Interviewer: An exposed tyrosine, with glutamates nearby, marks this site on a Parabacteroides type II toxin-antitoxin toxin of the RelE/ParE family.

The target sequence is: MTYTVIWLEKAKTAFEQQKNWYLNTMGRHAAKKFTDAILKDADRLAKSPHLGQIEPILEDLPERYRSLVCGKHFKLVYFIEETTIYIVAIRDCRQSPGKLREII

The starting nanobody is: DVQLVESGGGLVQPGGSLRLSCAASESIFSGKLMAWYRQGPGEQRELVAVITSRGDTGYADSVKGRFTISRDNAKNMVYLLMSNLRPEDTAVYYCNRNTRTPWGQGTQVTVSS

The two are predicted to dock like this:
Amino acid sequence: MTYTVIWLEKAKTAFEQQKNWYLNTMGRHAAKKFTDAILKDADRLAKSPHLGQIEPILEDLPERYRSLVCGKHFKLVYFIEETTIYIVAIRDCRQSPGKLREII
Amino acid sequence: DVQLVESGGGLVQPGGSLRLSCAASESIFSGKLMAWYRQGPGEQRELVAVITSRGDTGYADSVKGRFTISRDNAKNMVYLLMSNLRPEDTAVYYCNRNTRTPWGQGTQVTVSS
Repeated sequence: MTYTVIWLEKAKTAFEQQKNWYLNTMGRHAAKKFTDAILKDADRLAKSPHLGQIEPILEDLPERYRSLVCGKHFKLVYFIEETTIYIVAIRDCRQSPGKLREII
Repeated sequence: DVQLVESGGGLVQPGGSLRLSCAASESIFSGKLMAWYRQGPGEQRELVAVITSRGDTGYADSVKGRFTISRDNAKNMVYLLMSNLRPEDTAVYYCNRNTRTPWGQGTQVTVSS
């Protein structure tokens, strides 16, 4: 069964900002490589929604957040409602865990 | 027992604006994602906008940039501000937390010249 994937607005903005950063600093090939990797992993979530690990820094929040590591050092932060996956953030894994609460 | 009450619909010309309201019981609303759906004539109900318990929002591509979802957690209210309305936005609009919770009656939005 394939779940519907919906990107929340903050996640869309973060994705576009990161794409633009690659485009402006490293060129079209790097931006495409980043984009393709993120979209491939979002598609993997649609097919296997529980691939991401429960996100412990967010366990006190009502939505049951998960994260999936994508590419070198990014992760997709998401939660599942019925047959829909809501992607809430793209996060650099090297950042402080406390910053995750700021981006959701 | 009515736990979701939608209001604010009406007849409006293309390019016009409407603000929908949803009153929800605390048991449906508190701590939950809330969403607006719509069902046009002869169509299946489709998701229009979502808002998480923390206020993060998402939109269907067909309404992005024209619709704004918001919530008032103190009043258990969800709103949908619709602007630049088009005839294809004509539908009954419903709020809910998911598709399994019993639906309210909805509110009719009709966009016609």

How do they meet?

Designer: All structures and binding outcomes here are computed predictions, not measurements. Numbering runs sequentially along each chain, without an antibody scheme. Binder L33 and V50 rest on that tyrosine, target Y86, while CDR2 reaches target E9, K10 and E63, and CDR3 meets target E81 and E82.

Interviewer: What does the CDR2 mutation D56Y do?

Designer: Predicted affinity decreases. The aspartate forms a salt bridge with target K10. Tyrosine instead lies against K10, I103 and I104, hydrogen bonding to both isoleucine backbones, and binder Y59 gains a backbone bond to target E9. These additions apparently cannot replace the small, charged side chain, so D56 stays.

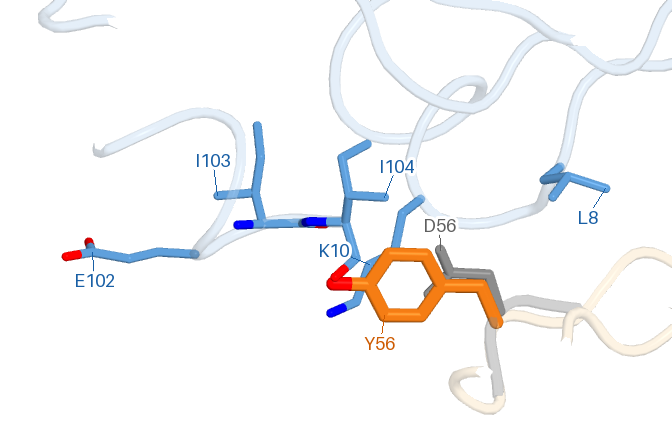
D56Y, with the old side chain gray, the new one orange, and target L8, K10 and E102 to I104 blue. Dashes in these pictures mark polar contacts in a single prediction; only those that persist from model to model count as bonds in the text.

Interviewer: And L33Y in CDR1 with V50I in CDR2?

Designer: The pair is predicted to be damaging and is dropped. Isoleucine keeps valine's contact with target Y86. Position 33 keeps target F79 and gains E81 and a backbone bond to E63, but leaves Y86. That loss may matter, though neither mutation is isolated.

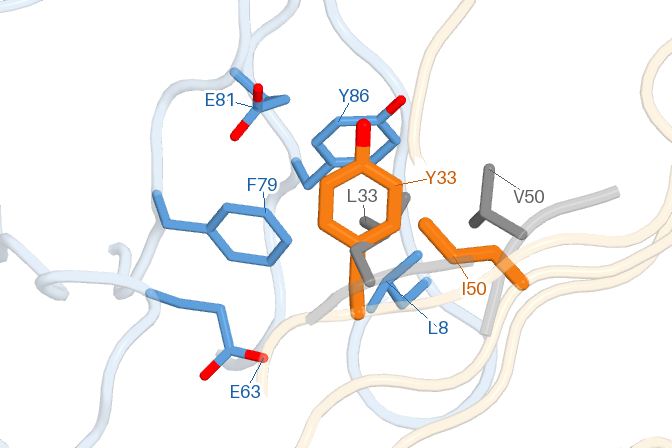
L33Y and V50I beside target L8, E63, F79, E81 and Y86.

Interviewer: How does T99S in CDR3 fare?

Designer: Computed binding goes down. Threonine hydrogen bonds to target E82 through both backbone and side chain, whereas serine makes no lasting contact. Binder R100 also loses its backbone bond to E82, although binder N98 gains contacts. Threonine's methyl group may help position the loop, and T99 stays.

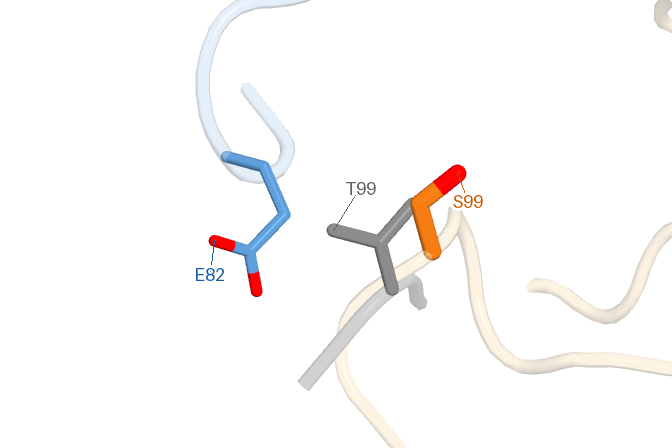
T99S beside target E82.

Interviewer: What about G31S in CDR1 plus T57Q in CDR2?

Designer: Predicted affinity increases, and this candidate becomes the working design. Position 31 still only grazes target P62 and E63, and position 57 keeps its backbone-to-backbone bond with target E9. Binder S53 newly leans on target P62, but the contacts do not clearly explain the gain.

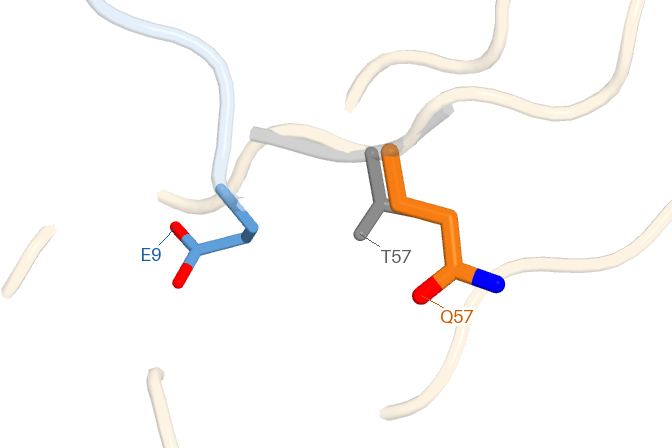
T57Q beside target E9.

Interviewer: What follows from S53R in CDR2?

Designer: It is predicted to be advantageous and is carried forward. Serine's hydrogen bonds to target E63 give way to a salt bridge, with the P62 contact preserved. A positive charge plausibly suits this acidic loop. Binder K32 also gains target E63, F79 and the I80 backbone, while binder R54 releases target L61 and R101.

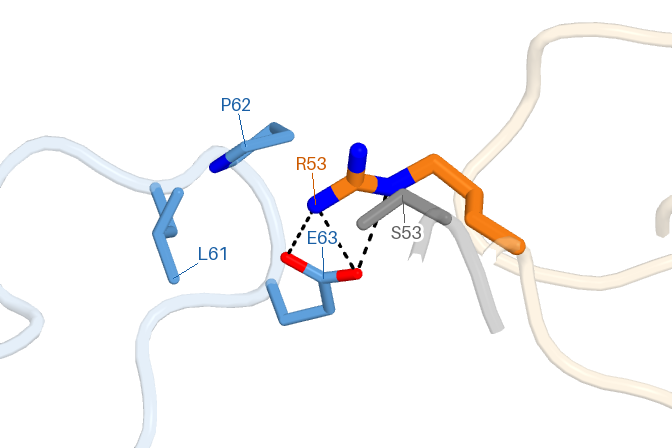
S53R beside target L61, P62 and E63.

Interviewer: And N98M in CDR3?

Designer: Computed binding goes down sharply, so N98 stays. Asparagine only brushes target E81 and E82, while methionine presses against E81 and Y86. Meanwhile, binder K32 loses the contacts it just gained. The longer, nonpolar side chain may shift the binder out of that arrangement.

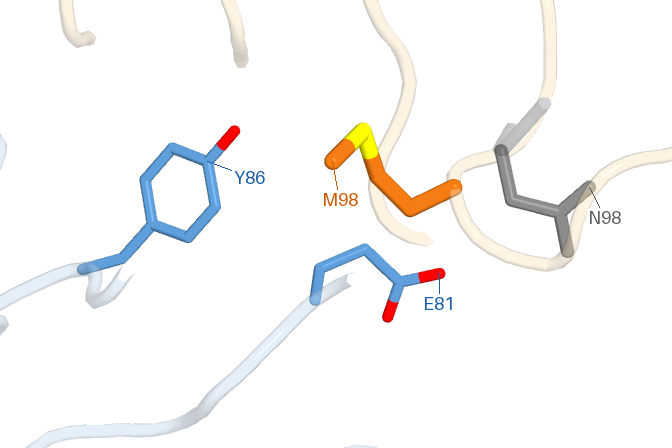
N98M beside target E81 and Y86, with the old binder laid onto the new pose.

Interviewer: What happens with G58Y in CDR2?

Designer: Computed binding goes up, and Y58 joins the working design. Glycine hardly reaches target I6 and L8, but tyrosine sits against I6, probably covering exposed hydrophobic surface on that strand. Binder T52 also gains target L8, and binder N98 hydrogen bonds to target E81, although binder R100 loses its salt bridge there.

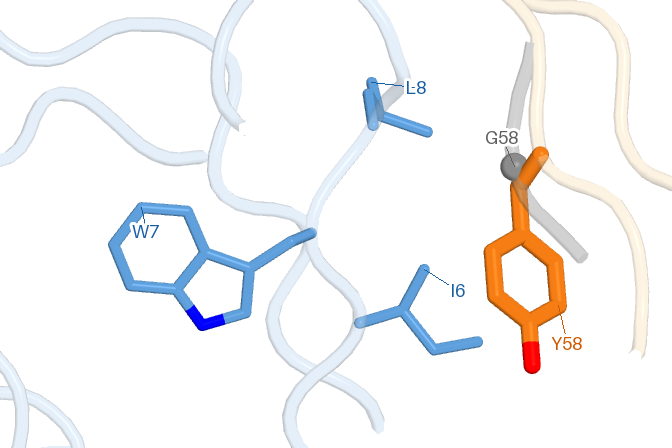
G58Y beside target I6, W7 and L8.

Interviewer: How does R53S fare in this background?

Designer: Predicted affinity decreases greatly, so R53 stays. Serine keeps target P62 and recovers its hydrogen bonds to E63, but the salt bridge disappears and binder T52 leaves target L8. Both directions of this swap suggest that neutral hydrogen bonds serve less well here than arginine's charge and reach.

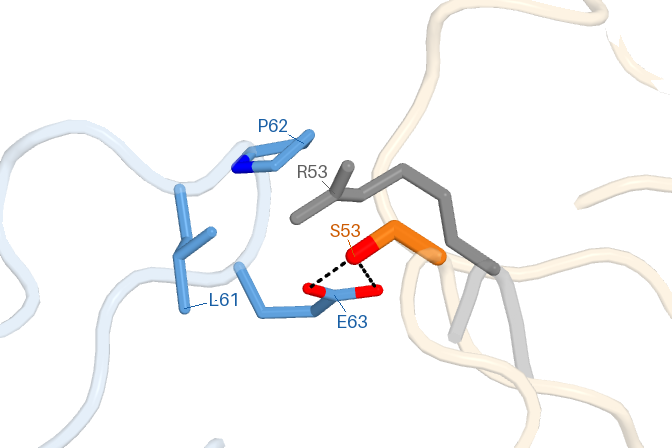
R53S beside target L61, P62 and E63.

Interviewer: What about two CDR2 mutations, D56E and Y58L?

Designer: Together they are predicted to be very damaging, and neither is kept. Glutamate still touches target L8 and K10 but lacks aspartate's hydrogen bonds to the E9 and K10 backbone, perhaps because it is too long. Leucine keeps target I6 and adds L8, which binder T52 loses. Either mutation could be responsible.

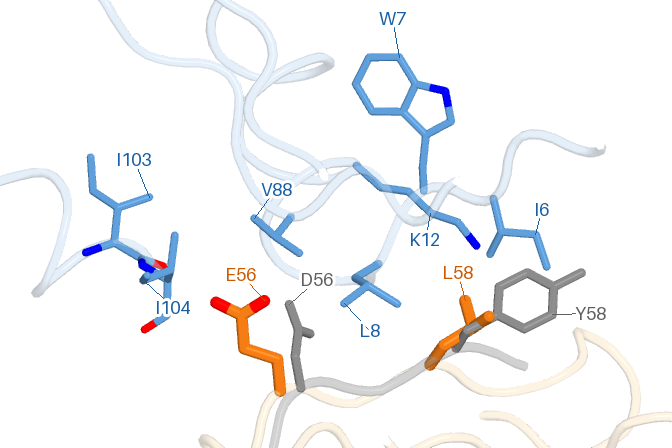
D56E and Y58L with target residues including I6, L8, K12 and I104.

Interviewer: And Y58K alone?

Designer: Computed binding goes down steeply, leaving Y58 in place. Lysine still lies on target I6 but brings a positive charge near target K12, and binder T52 again loses target L8. Repulsion and the missing ring may both contribute.

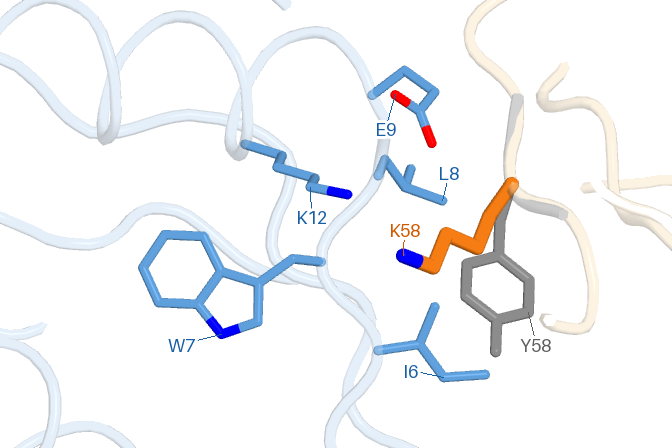
Y58K beside target I6, W7, L8, E9 and K12.

Interviewer: How about Y58V with R100F in CDR3?

Designer: This candidate is predicted to be strongly damaging and is set aside. Valine touches target I6 and L8, while binder D56 loses its bonds to the target backbone. Phenylalanine rests on target E82 without arginine's salt bridge or backbone bond. Polar contacts vanish in two places, so the cost cannot be assigned to one.

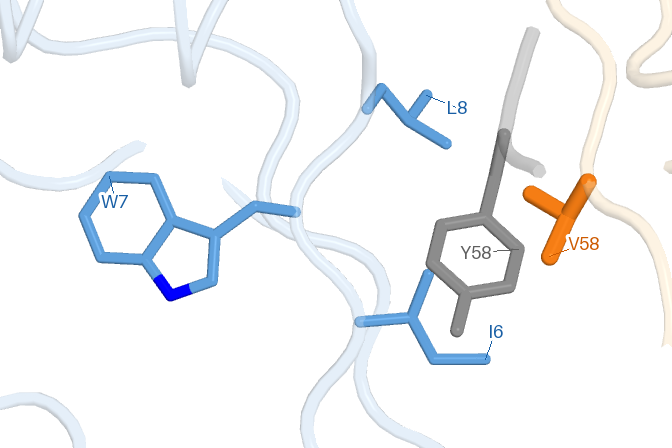
Y58V beside target I6, W7 and L8.

Interviewer: What does R53S do together with N98G?

Designer: Predicted affinity decreases sharply, and both are discarded. Serine again trades the salt bridge to target E63 for hydrogen bonds. Glycine gives up asparagine's bond to target E81 and scarcely reaches E82, and binder K32 loses contacts too. Since R53S alone is so costly, glycine's share is unclear.

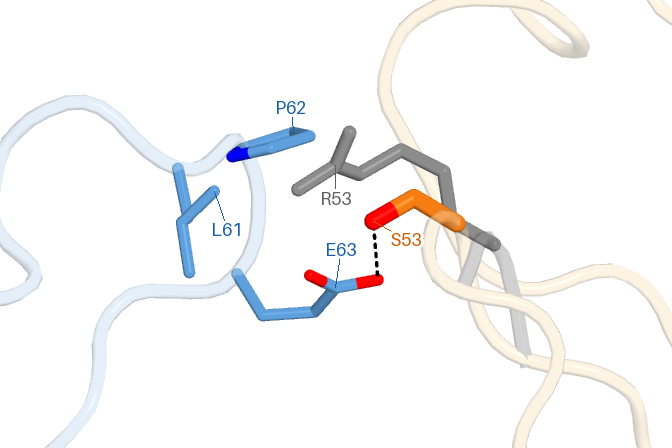
R53S with target L61, P62 and E63.

Interviewer: And V50R with R54A, both in CDR2?

Designer: They are predicted to be severely damaging, so the working design stands. Before the change, V50 rests on target Y86 and R54 on target I104. Afterwards, the binder has no reliable modeled placement, so new contacts cannot be described. Burying a charge in valine's small space is one possible cause.

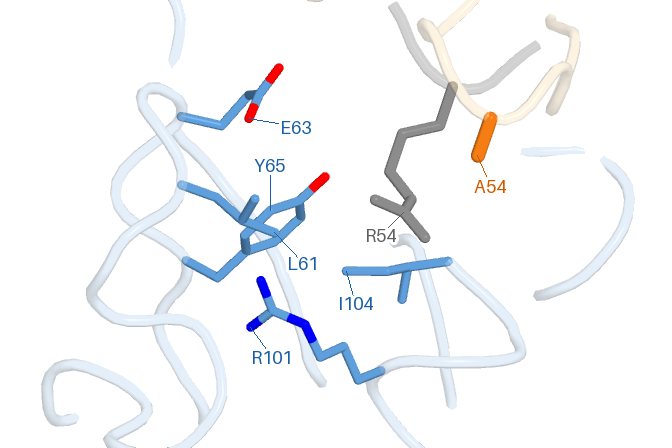
R54A beside target L61, E63, Y65, R101 and I104.

Interviewer: What comes of Y59L in CDR2?

Designer: It is predicted to be tolerated, with binding about unchanged, and is not adopted. Tyrosine only skims target E9 in the working design, and leucine has no persistent contact, which suggests a peripheral position.

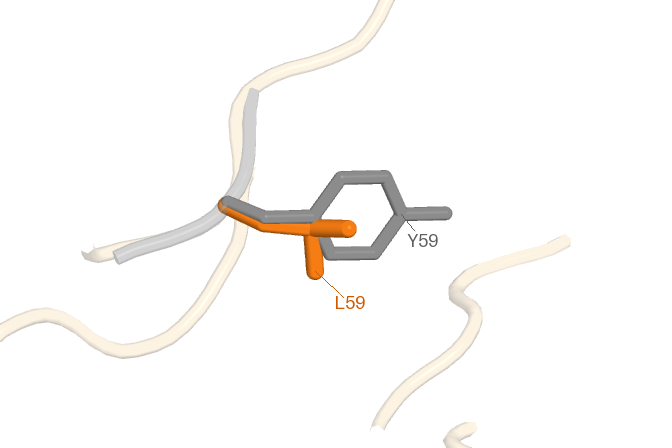
Y59L, with no target residue close enough to draw.

Interviewer: How does L33E in CDR1 fare?

Designer: Computed binding goes far down, and L33 stays. Leucine lies against target F79 and Y86. Glutamate keeps Y86 but leaves F79 and sits against the negative target E81, while binder K32 loses target E63, F79 and I80. An acid seems poorly suited to an aromatic patch bordered by another acid.

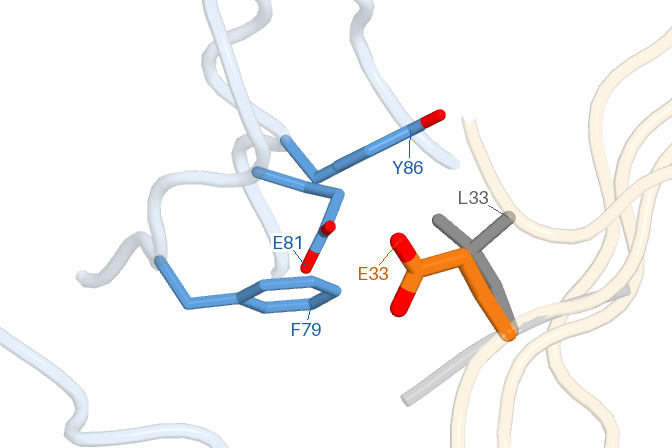
L33E beside target F79, E81 and Y86.

Interviewer: And T52V in CDR2?

Designer: Predicted affinity holds about level, and the working design keeps T52. The similarly shaped side chains both touch target L8 and F79, and binder L33 adds a contact with target E81. Shape appears to matter more here than the hydroxyl.

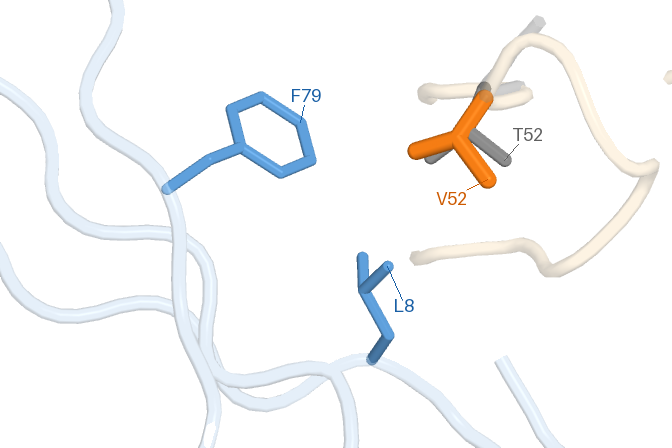
T52V beside target L8 and F79.

Interviewer: Which candidate is best overall?

Designer: The one carrying G31S, S53R, T57Q and G58Y. Its predicted binding is far better than that of the starting nanobody, and its interface is modeled with confidence.

Its sequence is: DVQLVESGGGLVQPGGSLRLSCAASESIFSSKLMAWYRQGPGEQRELVAVITRRGDQYYADSVKGRFTISRDNAKNMVYLLMSNLRPEDTAVYYCNRNTRTPWGQGTQVTVSS

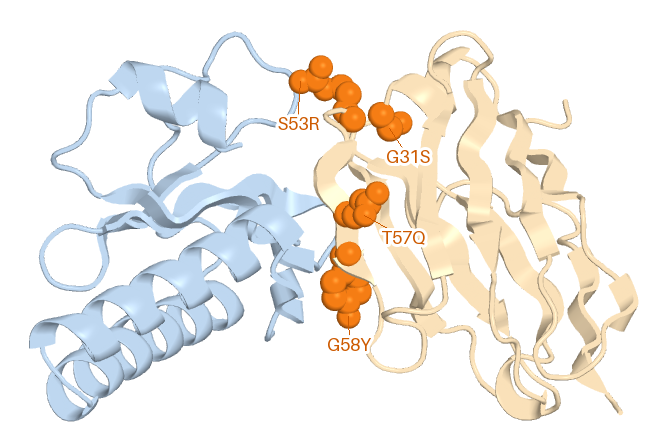
The whole final complex, target pale blue and binder pale orange, with side chains that differ from the start as orange spheres.

Interviewer: So what does this target want from a binder?

Designer: The predictions favor charged and polar partners for its glutamates: arginine at binder position 53 for target E63, binder N98 for target E81, and binder T99 and R100 for target E82. Its hydrophobic surface is best served by tyrosine at binder 58 over target I6, and by modest, uncharged side chains at binder 33, 50 and 52 across target L8, F79 and Y86. The short aspartate at binder 56 and the backbone at 57 hold the target backbone around E9.

Binder position 59 is predicted to tolerate leucine, and 52 valine. The predictions disfavor an acid near target E81, lysine near target K12, serine at binder 53 or 99, and the larger replacements tried at binder 56 and 98, even when they add contacts of their own.